# Interface mutations in a minibinder against MraZ

The target is the transcriptional regulator MraZ from Bacteroidota. Its binding site combines helices, strands and loops, and presents both hydrophobic and charged side chains.

Target sequence: MYQLLGEYPCKIDAKGRLRLPSGLIDQLPSDERDLFVINRGFEGCLNLYPKKVWDEKTVQINKLNEFDLNSRRFKRAFLNGASHLKKDGADRVNLPNGLLEFAGIKGEAVLAAVNDRVEIWSKEQWKSQMEIDPAEFAKLAQATLGNAGKEGSETAPPMT

Starting binder, 83 residues in four helices: SERVGEVLPGLFTMLIDSADLDPEVARTLEEMIEAVEGARSDREFRRAIERYSPRLVRAIADVPNPAEAASYARMLAVVLRSA

A model of the two together, with the target as the first chain:
């Protein structure tokens, strides 16, 4: 679809409004710049989707096995925990207080683009992400190389 | 079963994020989720995690977008810590 780029320090005002960076907005198609959906991220961040991307995610969510209770519980949490956001004329979106509390965001946030969506982190949580545990990543890389039994060109995924 | 409940949200999240973008990641996750959900004991659960994790790491290594690959890797690290 498209690959959003960048990390953007942002501030959230006393009313819970976040001004979306122009550098991020300008990367979106002109007809996809005003409507968004936000929900809780697995890692304790928030996920911000352009509405069109959210609609595609909804198709994928609905493919999960409806006969499985865990899938149904996840689907309910993913969909019912989401909020529609509309960007105003000053490029702001209003973040629900419950989501800000979940993510530990008090006034400063980092918007980190991840392909077709944006992760919103508290400033403190974002600092923690930059201090990735090298021992755990090395174990993942060794498991890949050892299991392959091959000394080819397989490499561990990049860490940010 | 408690560990299944801790692990599955992360696996489902990665599956949803990868489904239209990273087919080998998505395919691996579909198989891994099935194995985790089918596990009838802690031993079978750990075996499912250990069986599919190396394949998932390799699939993540081939993801062209570095930020997406890093997101998958972080979620997988949480999953492995929970297992």
């Amino acid at each position: 679809m498209y690959q959003l780029l960048g990390e953007y320090p942002c501030k959230i005002d006393a009313k819970g409004r976040l001004r979306l960076p122009s550098g991020l907005i300008d990367q979106l198609p002109s007809d996809e710049r005003d409507l968004f959906v936000i929900n809780r991220g697995f890692e304790g961040c928030l996920n911000l989707y352009p509405k069109k991307v959210w609609d595609e995610k909804t198709v994928q969510i609905n493919k999960l096995n409806e006969f499985d209770l865990n899938s149904r519980r996840f689907k309910r949490a993913f969909l019912n925990g989401a909020s529609h956001l509309k960007k105003d004329g000053a490029d702001r979106v209003n973040l629900p207080n419950g989501l800000l509390e979940f993510a530990g965001i008090k006034g400063e946030a980092v918007l980190a683009a991840v392909n077709d969506r944006v992760e919103i982190w508290s400033k403190e949580q974002w600092k923690s992400q930059m201090e990735i545990d090298p021992a755990e990543f090395a174990k993942l890389a060794q498991a890949t190389l050892g299991n392959a039994g091959k000394e080819g060109s397989e490499t561990a995924p990049p860490m940010t | 079963s408690e560990r299944v409940g801790e692990v599955l949200p992360g696996l489902f999240t990665m599956l949803i994020d990868s489904a239209d973008l990273d087919p080998e990641v998505a395919r691996t996750l579909e198989e891994m989720i099935e194995a985790v959900e089918g596990a009838r004991s802690d031993r079978e659960f750990r075996r499912a995690i250990e069986r599919y994790s190396p394949r998932l790491v390799r699939a993540i290594a081939d993801v062209p977008n570095p930020a997406e690959a890093a997101s998958y890797a972080r979620m997988l690290a949480v999953v492995l810590r929970s297992a």

Binder helix 1 lies against target Phe42, Leu64 and Phe74, helix 3 meets target Thr144, and helix 4 faces target Glu43, Arg117 and Glu119. All structures and binding effects described here are computed and await experimental testing. Each design mutates the working design, meaning the best binder so far, and is compared with it.

## Helix 1 and the charged contacts

Asp17→Glu/Val57→Ala alters an aspartate that forms a salt bridge with target Arg117 and a helix 3 valine resting against target Thr144. Next to the starting binder, this variant is predicted to bind far worse. No reliable binding arrangement emerges, so the effects of the longer acid and the smaller hydrophobic side chain cannot be separated.

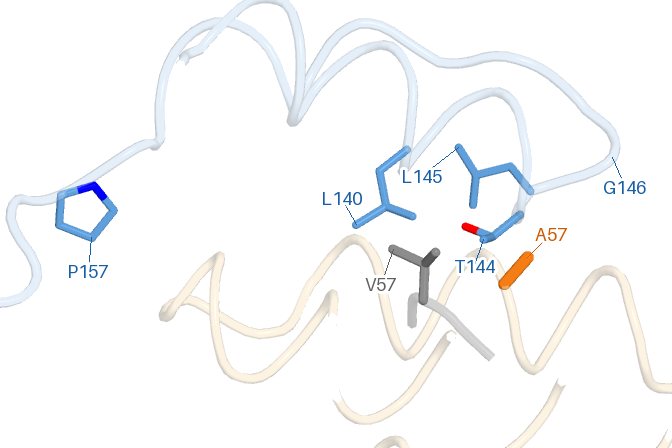
Val57→Ala near target Leu140, Thr144 and Leu145, with the old side chain gray, the new one orange and target residues blue. Only one of the repeated predictions is pictured each time, with dashes for its possible hydrogen bonds; some don't hold up in repeat predictions, and the text doesn't count them.

Ile16→Val/Arg74→Glu shortens a helix 1 residue touching target Lys57, Gln60 and Ile61, and replaces the helix 4 arginine paired with target Glu43 and Glu119. Predicted affinity falls sharply. The binder cannot be placed with confidence; an acid facing two glutamates plausibly repels them, although the smaller valine may contribute.

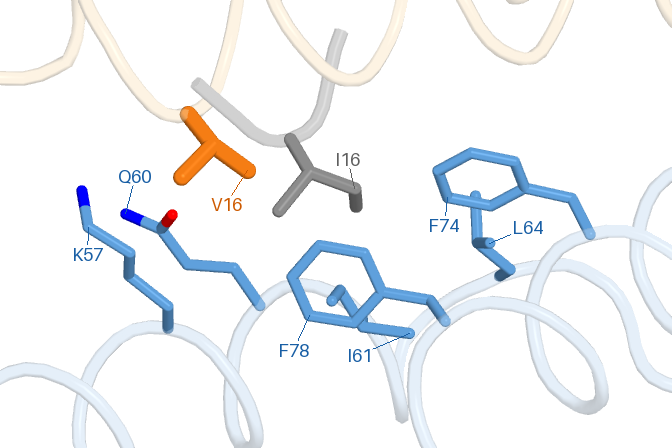
Ile16→Val among target Lys57, Gln60, Ile61 and Phe74.

Pro9→Phe/Asp17→Asn changes a helix 1 proline beside target Phe42 and neutralizes the partner of target Arg117. Computed affinity moves upward, and this becomes the working design. The binder shifts, with Phe9 contacting target Phe42, Arg73, Phe74 and Ala77, while Asn17 touches Arg117 without a salt bridge. Added aromatic packing may outweigh the lost charge pair.

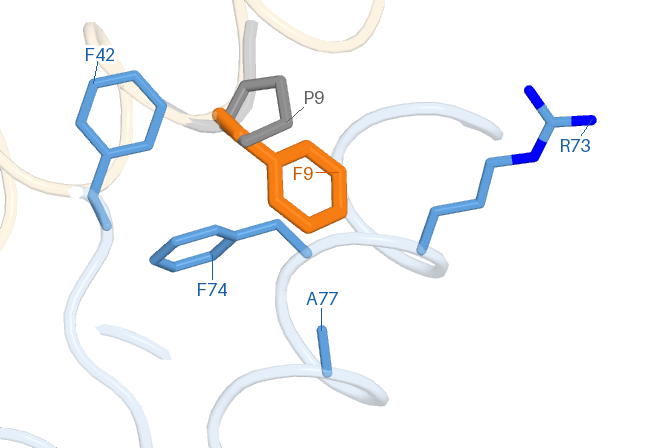
Pro9→Phe with target Phe42, Arg73, Phe74 and Ala77.

Glu37→Arg/Arg74→Lys replaces a helix 2 acid lying close to target Asp68, along with the arginine bridging target Glu43 and Glu119. The predicted change in binding is a large decrease. The binder docks differently: Arg37 pairs with Asp68, while Lys74 pairs with Glu43 but no longer with Glu119. Lysine may be unable to span both acids, or the new attraction may pull the binder out of position.

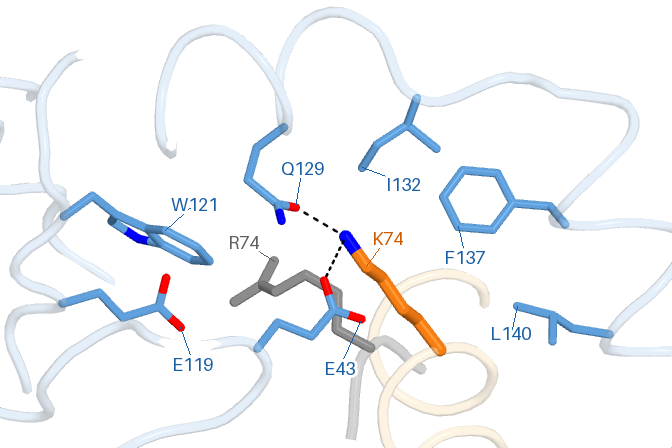
Arg74→Lys with target Glu43, Glu119, Gln129 and Phe137.

## Helix 4 and its surroundings

Met75→Gln/Ala77→Arg affects a methionine against target Phe42 and Glu43 and an alanine with no lasting target contact. This variant is predicted to bind better than the working design, and both mutations are carried forward. Gln75 keeps the methionine's neighbors, Arg77 reaches target Ile132, and binder Val57 and Arg74 gain contacts with target Phe137 and Ile132, respectively. An amide may suit the partly polar surroundings, and arginine's reach may also help.

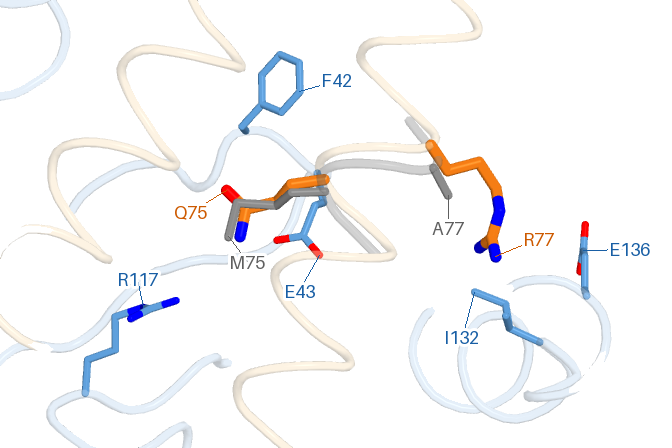
Met75→Gln/Ala77→Arg with target Phe42, Glu43, Ile132 and Glu136.

Ile16→Ser/Val78→Leu changes the isoleucine lying against target Lys57, Gln60, Ile61 and Phe74, and a helix 4 valine on target Phe42. Modelled affinity falls. Ser16 makes a backbone hydrogen bond with target Lys57 and touches Ile61 and Phe78, but loses Gln60 and Phe74; Leu78 adds target Glu43. A small polar residue probably fills the hydrophobic space at position 16 poorly, though the leucine could share responsibility.

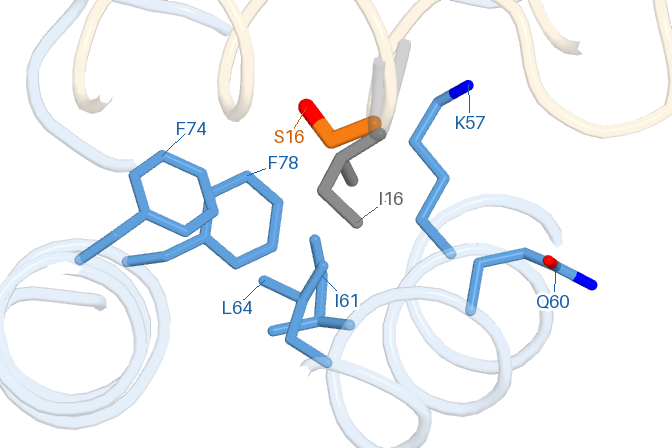
Ile16→Ser with target Lys57, Ile61, Phe74 and Phe78.

Glu24→Arg/Asn65→Ser involves a helix 2 residue without a stable target partner and a loop residue that grazes target Asn115. Predicted affinity does not move appreciably, and the working design is retained. Neither new side chain engages the target steadily, which may explain the tolerance, although the binder shifts and Gln75 loses contact with target Glu43.

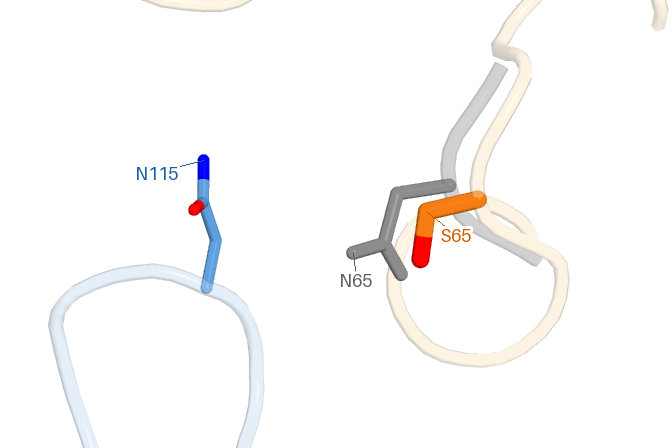
Asn65→Ser near target Asn115.

Ile60→Glu/Ser71→Glu replaces a helix 3 isoleucine touching target Phe137 and a helix 4 serine hydrogen-bonded to target Glu119. The computed result is a large decrease in binding. No dependable complex is obtained. Either mutation could be costly, since one puts a charge against an aromatic ring and the other puts an acid beside an acid.

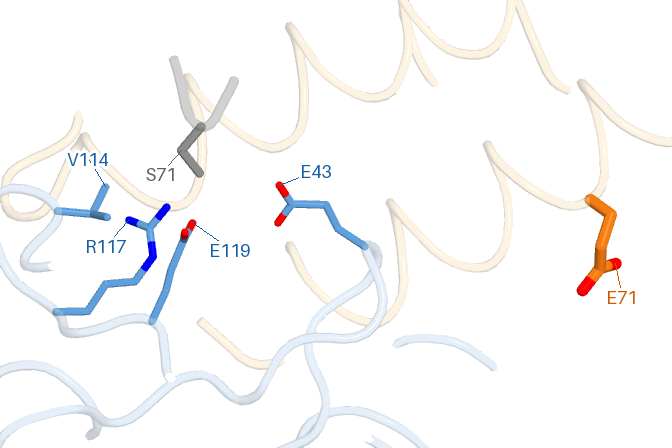
Ser71→Glu, overlaid on the earlier design's pose, with target Glu43, Arg117 and Glu119.

## The helix 1 face

Thr13→Phe/Asn17→Leu changes a threonine touching target Phe42 and an asparagine that contacts target Arg117, hydrogen-bonds to Tyr49 and makes a backbone hydrogen bond with Lys57. The variant is expected to bind better and becomes the working design. Phe13 meets target Gly41, Phe42, Phe74 and Phe78, while Leu17 lies against Tyr49 and Arg117 and preserves the backbone bond. Binder Asp20 gains a salt bridge to target Lys57 but also nears the like-charged Asp116. Together, the mutations probably bury more nonpolar surface.

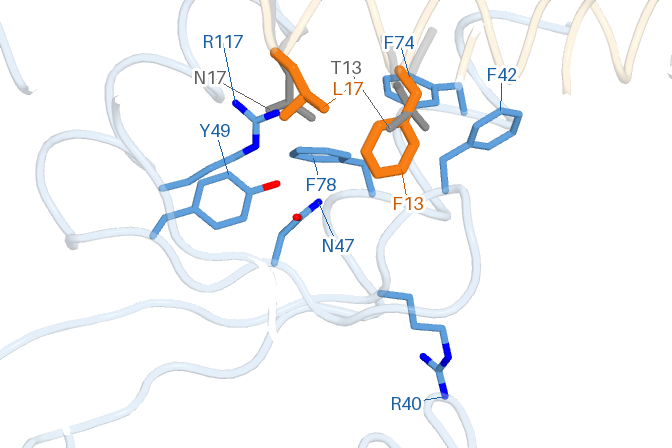
Thr13→Phe/Asn17→Leu with target Phe42, Tyr49, Phe74, Phe78 and Arg117.

Phe13→Lys/Val57→Ile exchanges that ring among the target phenylalanines and enlarges a valine contacting target Phe137 and Ala141. With this pair, predicted affinity falls. Lys13 retains only target Phe42 and Phe74, Ile57 merely brushes the valine's partners, and binder Phe9 and Val78 lose target Phe42. A charged chain likely suits this aromatic patch less well, although the looser helix 3 contact may also matter.

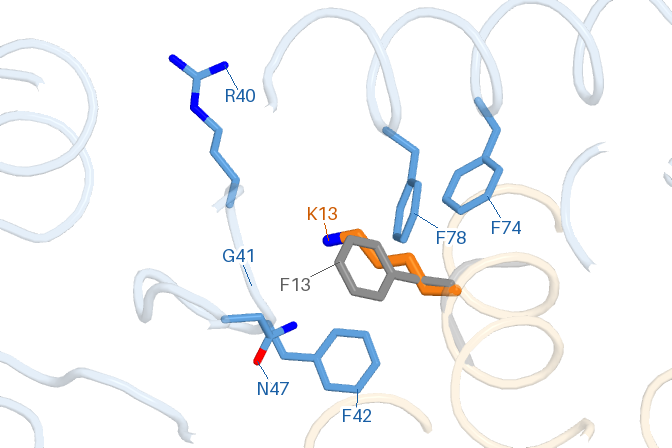
Phe13→Lys with target Gly41, Phe42, Phe74 and Phe78.

Phe9→Tyr/Phe12→His alters one ring against target Phe42, Phe74 and Ala77 and another against target Leu64, Asn70, Ser71 and Phe74. Computed affinity stays about level, and the pair is not adopted. Both new rings keep those neighbors, and His12 adds a hydrogen bond to target Ser71, while helix 4 loses some contact. More polar rings appear tolerable in this combination.

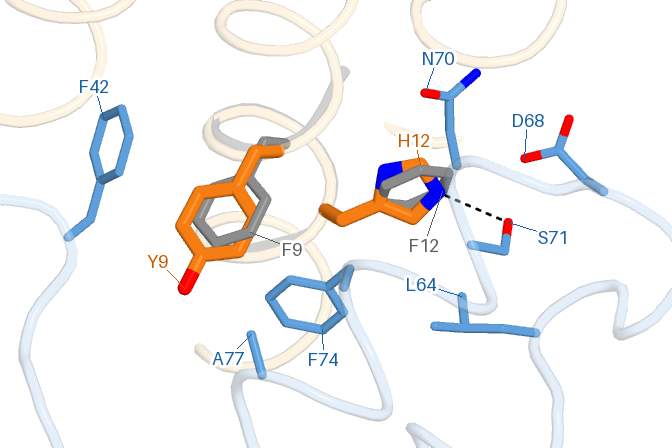
Phe9→Tyr/Phe12→His with target Phe42, Leu64, Ser71 and Phe74.

## The central contacts and the periphery

Glu37→Asn/Arg74→Asn neutralizes both the acid near target Asp68 and the arginine that touches target Gln129 and pairs with Glu43 and Glu119. A large decrease in binding is predicted. The binder has no well-defined placement, suggesting that any relief of repulsion at position 37 fails to compensate for the lost salt bridges.

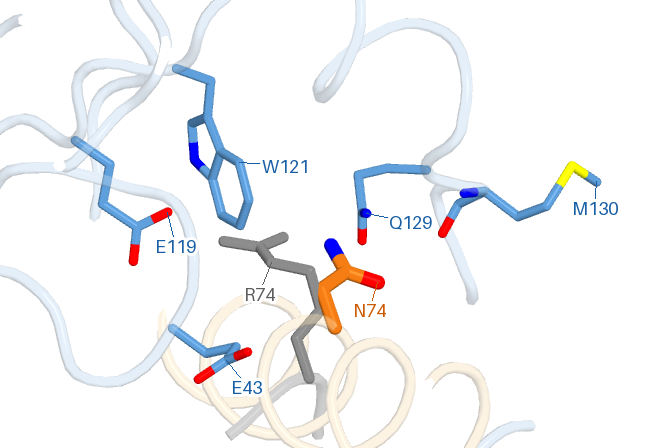
Arg74→Asn with target Glu43, Glu119 and Gln129.

Phe9→Tyr/Ser41→Ile adds a hydroxyl to the ring contacting target Phe42, Phe74 and Ala77, and replaces a loop serine with no regular target contact. Next to the working design, this variant is predicted to bind far worse. Its bound arrangement is uncertain, and the contacts do not explain the loss. Since Tyr9 is tolerated alongside His12, an effect of Ile41 on the binder's own loop is possible.

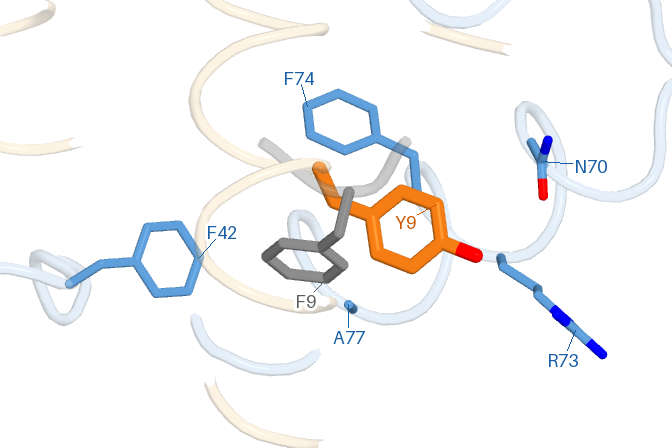
Phe9→Tyr with target Phe42, Phe74 and Ala77.

Asp42→Ile/Glu50→Phe replaces two helix 3 acids, neither in sustained contact with the target. Expected affinity stays roughly where it was, so the working design is unchanged. Phe50 reaches target Thr144 and Ala148, Ile42 remains unengaged, and binder Asn65 settles against target Asn115. Extra contact at this edge apparently adds little.

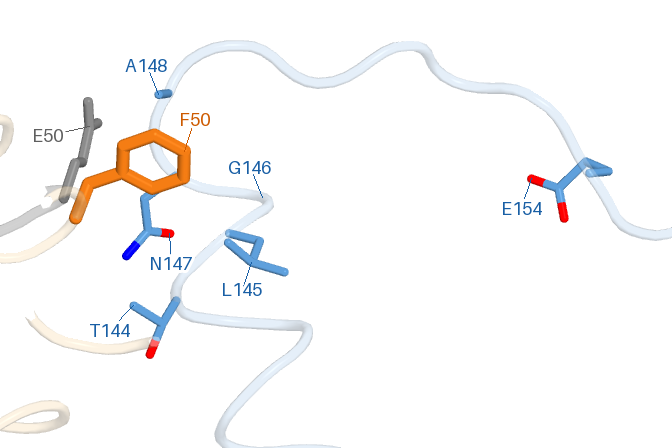
Glu50→Phe near target Thr144 and Ala148.

Leu21→Asn/Arg74→His changes a loop leucine against target Asn115 and Asp116, together with the arginine bridging target Glu43 and Glu119. Modelled affinity moves steeply downward. In the shifted complex, His74 has no steady partner, Asn21 only skims target Met1, and binder Leu17 and Asp20 lose their bonds to target Lys57. Histidine probably lacks the reach and charge of arginine, though removing the leucine may also loosen the interface.

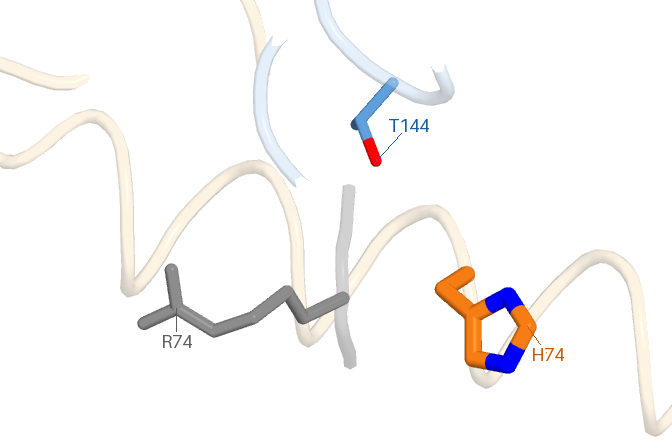
Arg74→His near target Thr144, with the old binder overlaid on the new pose.

Ser1→Arg/Arg3→Tyr changes two N-terminal residues that make no persistent target contact. The predicted effect on binding is a large decrease. Tyr3 hydrogen-bonds to target Glu43, Arg1 stays free, and the binder shifts: Leu8 leaves target Asn70, while Phe9 trades target Phe42 and Ala77 for Asn70 and Arg73. The new contact may come at the expense of how helix 1 is seated.

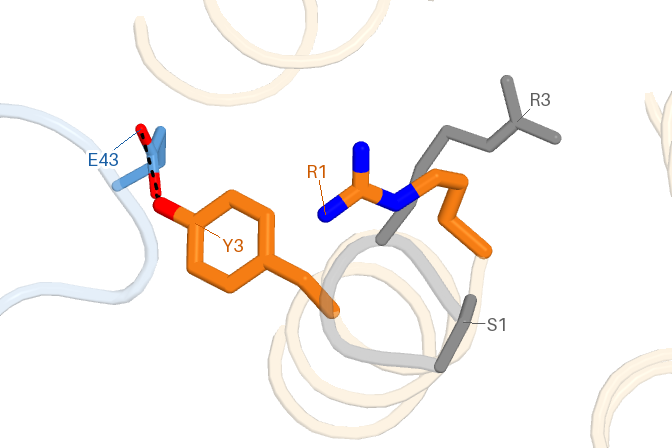
Ser1→Arg/Arg3→Tyr with target Glu43, the old binder overlaid on the new pose.

Ser1→Val/Gln75→Tyr alters the same unengaged terminus and the glutamine lying against target Phe42 and Glu43. This variant is predicted to bind far worse than the working design. No trustworthy docking is found. A rigid ring may crowd a space that accepts flexible methionine or glutamine, although an effect of Val1 is not excluded.

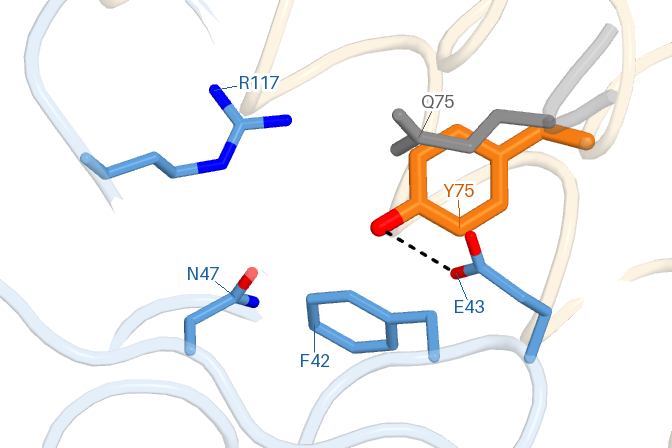
Gln75→Tyr with target Phe42, Glu43, Asn47 and Arg117.

## The interface as a whole

The best design overall carries Pro9→Phe/Thr13→Phe/Asp17→Leu/Met75→Gln/Ala77→Arg. It is predicted to bind far better than the starting binder, and its interface is modelled with confidence.

Final sequence: SERVGEVLFGLFFMLILSADLDPEVARTLEEMIEAVEGARSDREFRRAIERYSPRLVRAIADVPNPAEAASYARQLRVVLRSA

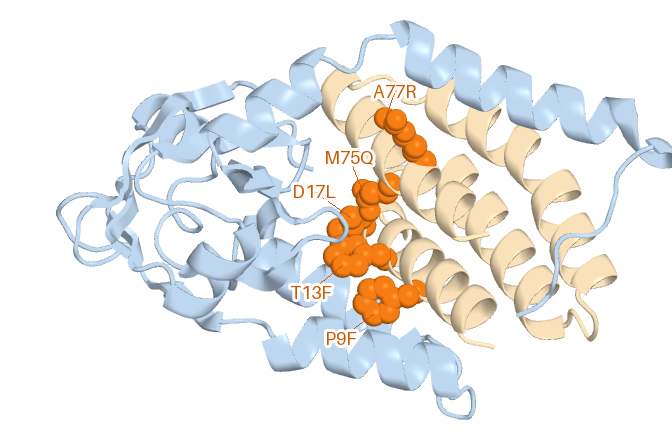
The final complex, with the target pale blue, the binder pale orange and side chains that differ from the start as orange spheres.

Because all mutations come in pairs, preferences at single positions are inferences. The predictions favor a hydrophobic helix 1 face, with aromatic rings at binder positions 9, 12 and 13 and isoleucine at 16 covering the target patch around Phe42, Leu64, Phe74 and Phe78. Leucine suits position 17, beside target Tyr49 and Arg117, where a salt bridge appears dispensable.

On helix 4, the predictions favor arginine at 74 to pair with target Glu43 and Glu119; every design replacing it, even with lysine, is computed to bind far worse. They also favor a small hydrogen-bonding residue at 71 and a flexible one such as glutamine at 75. Arginine at 77 accompanies a predicted gain, although its contact with target Ile132 does not persist in the final complex.

The predictions disfavor designs with acids at binder positions 60, 71 or 74, lysine at 13, smaller residues at 16, or a bulky ring at 75. New peripheral contacts bring no clear predicted benefit, and the favored binder covers the target's aromatic patch while keeping Arg74 paired with both target glutamates.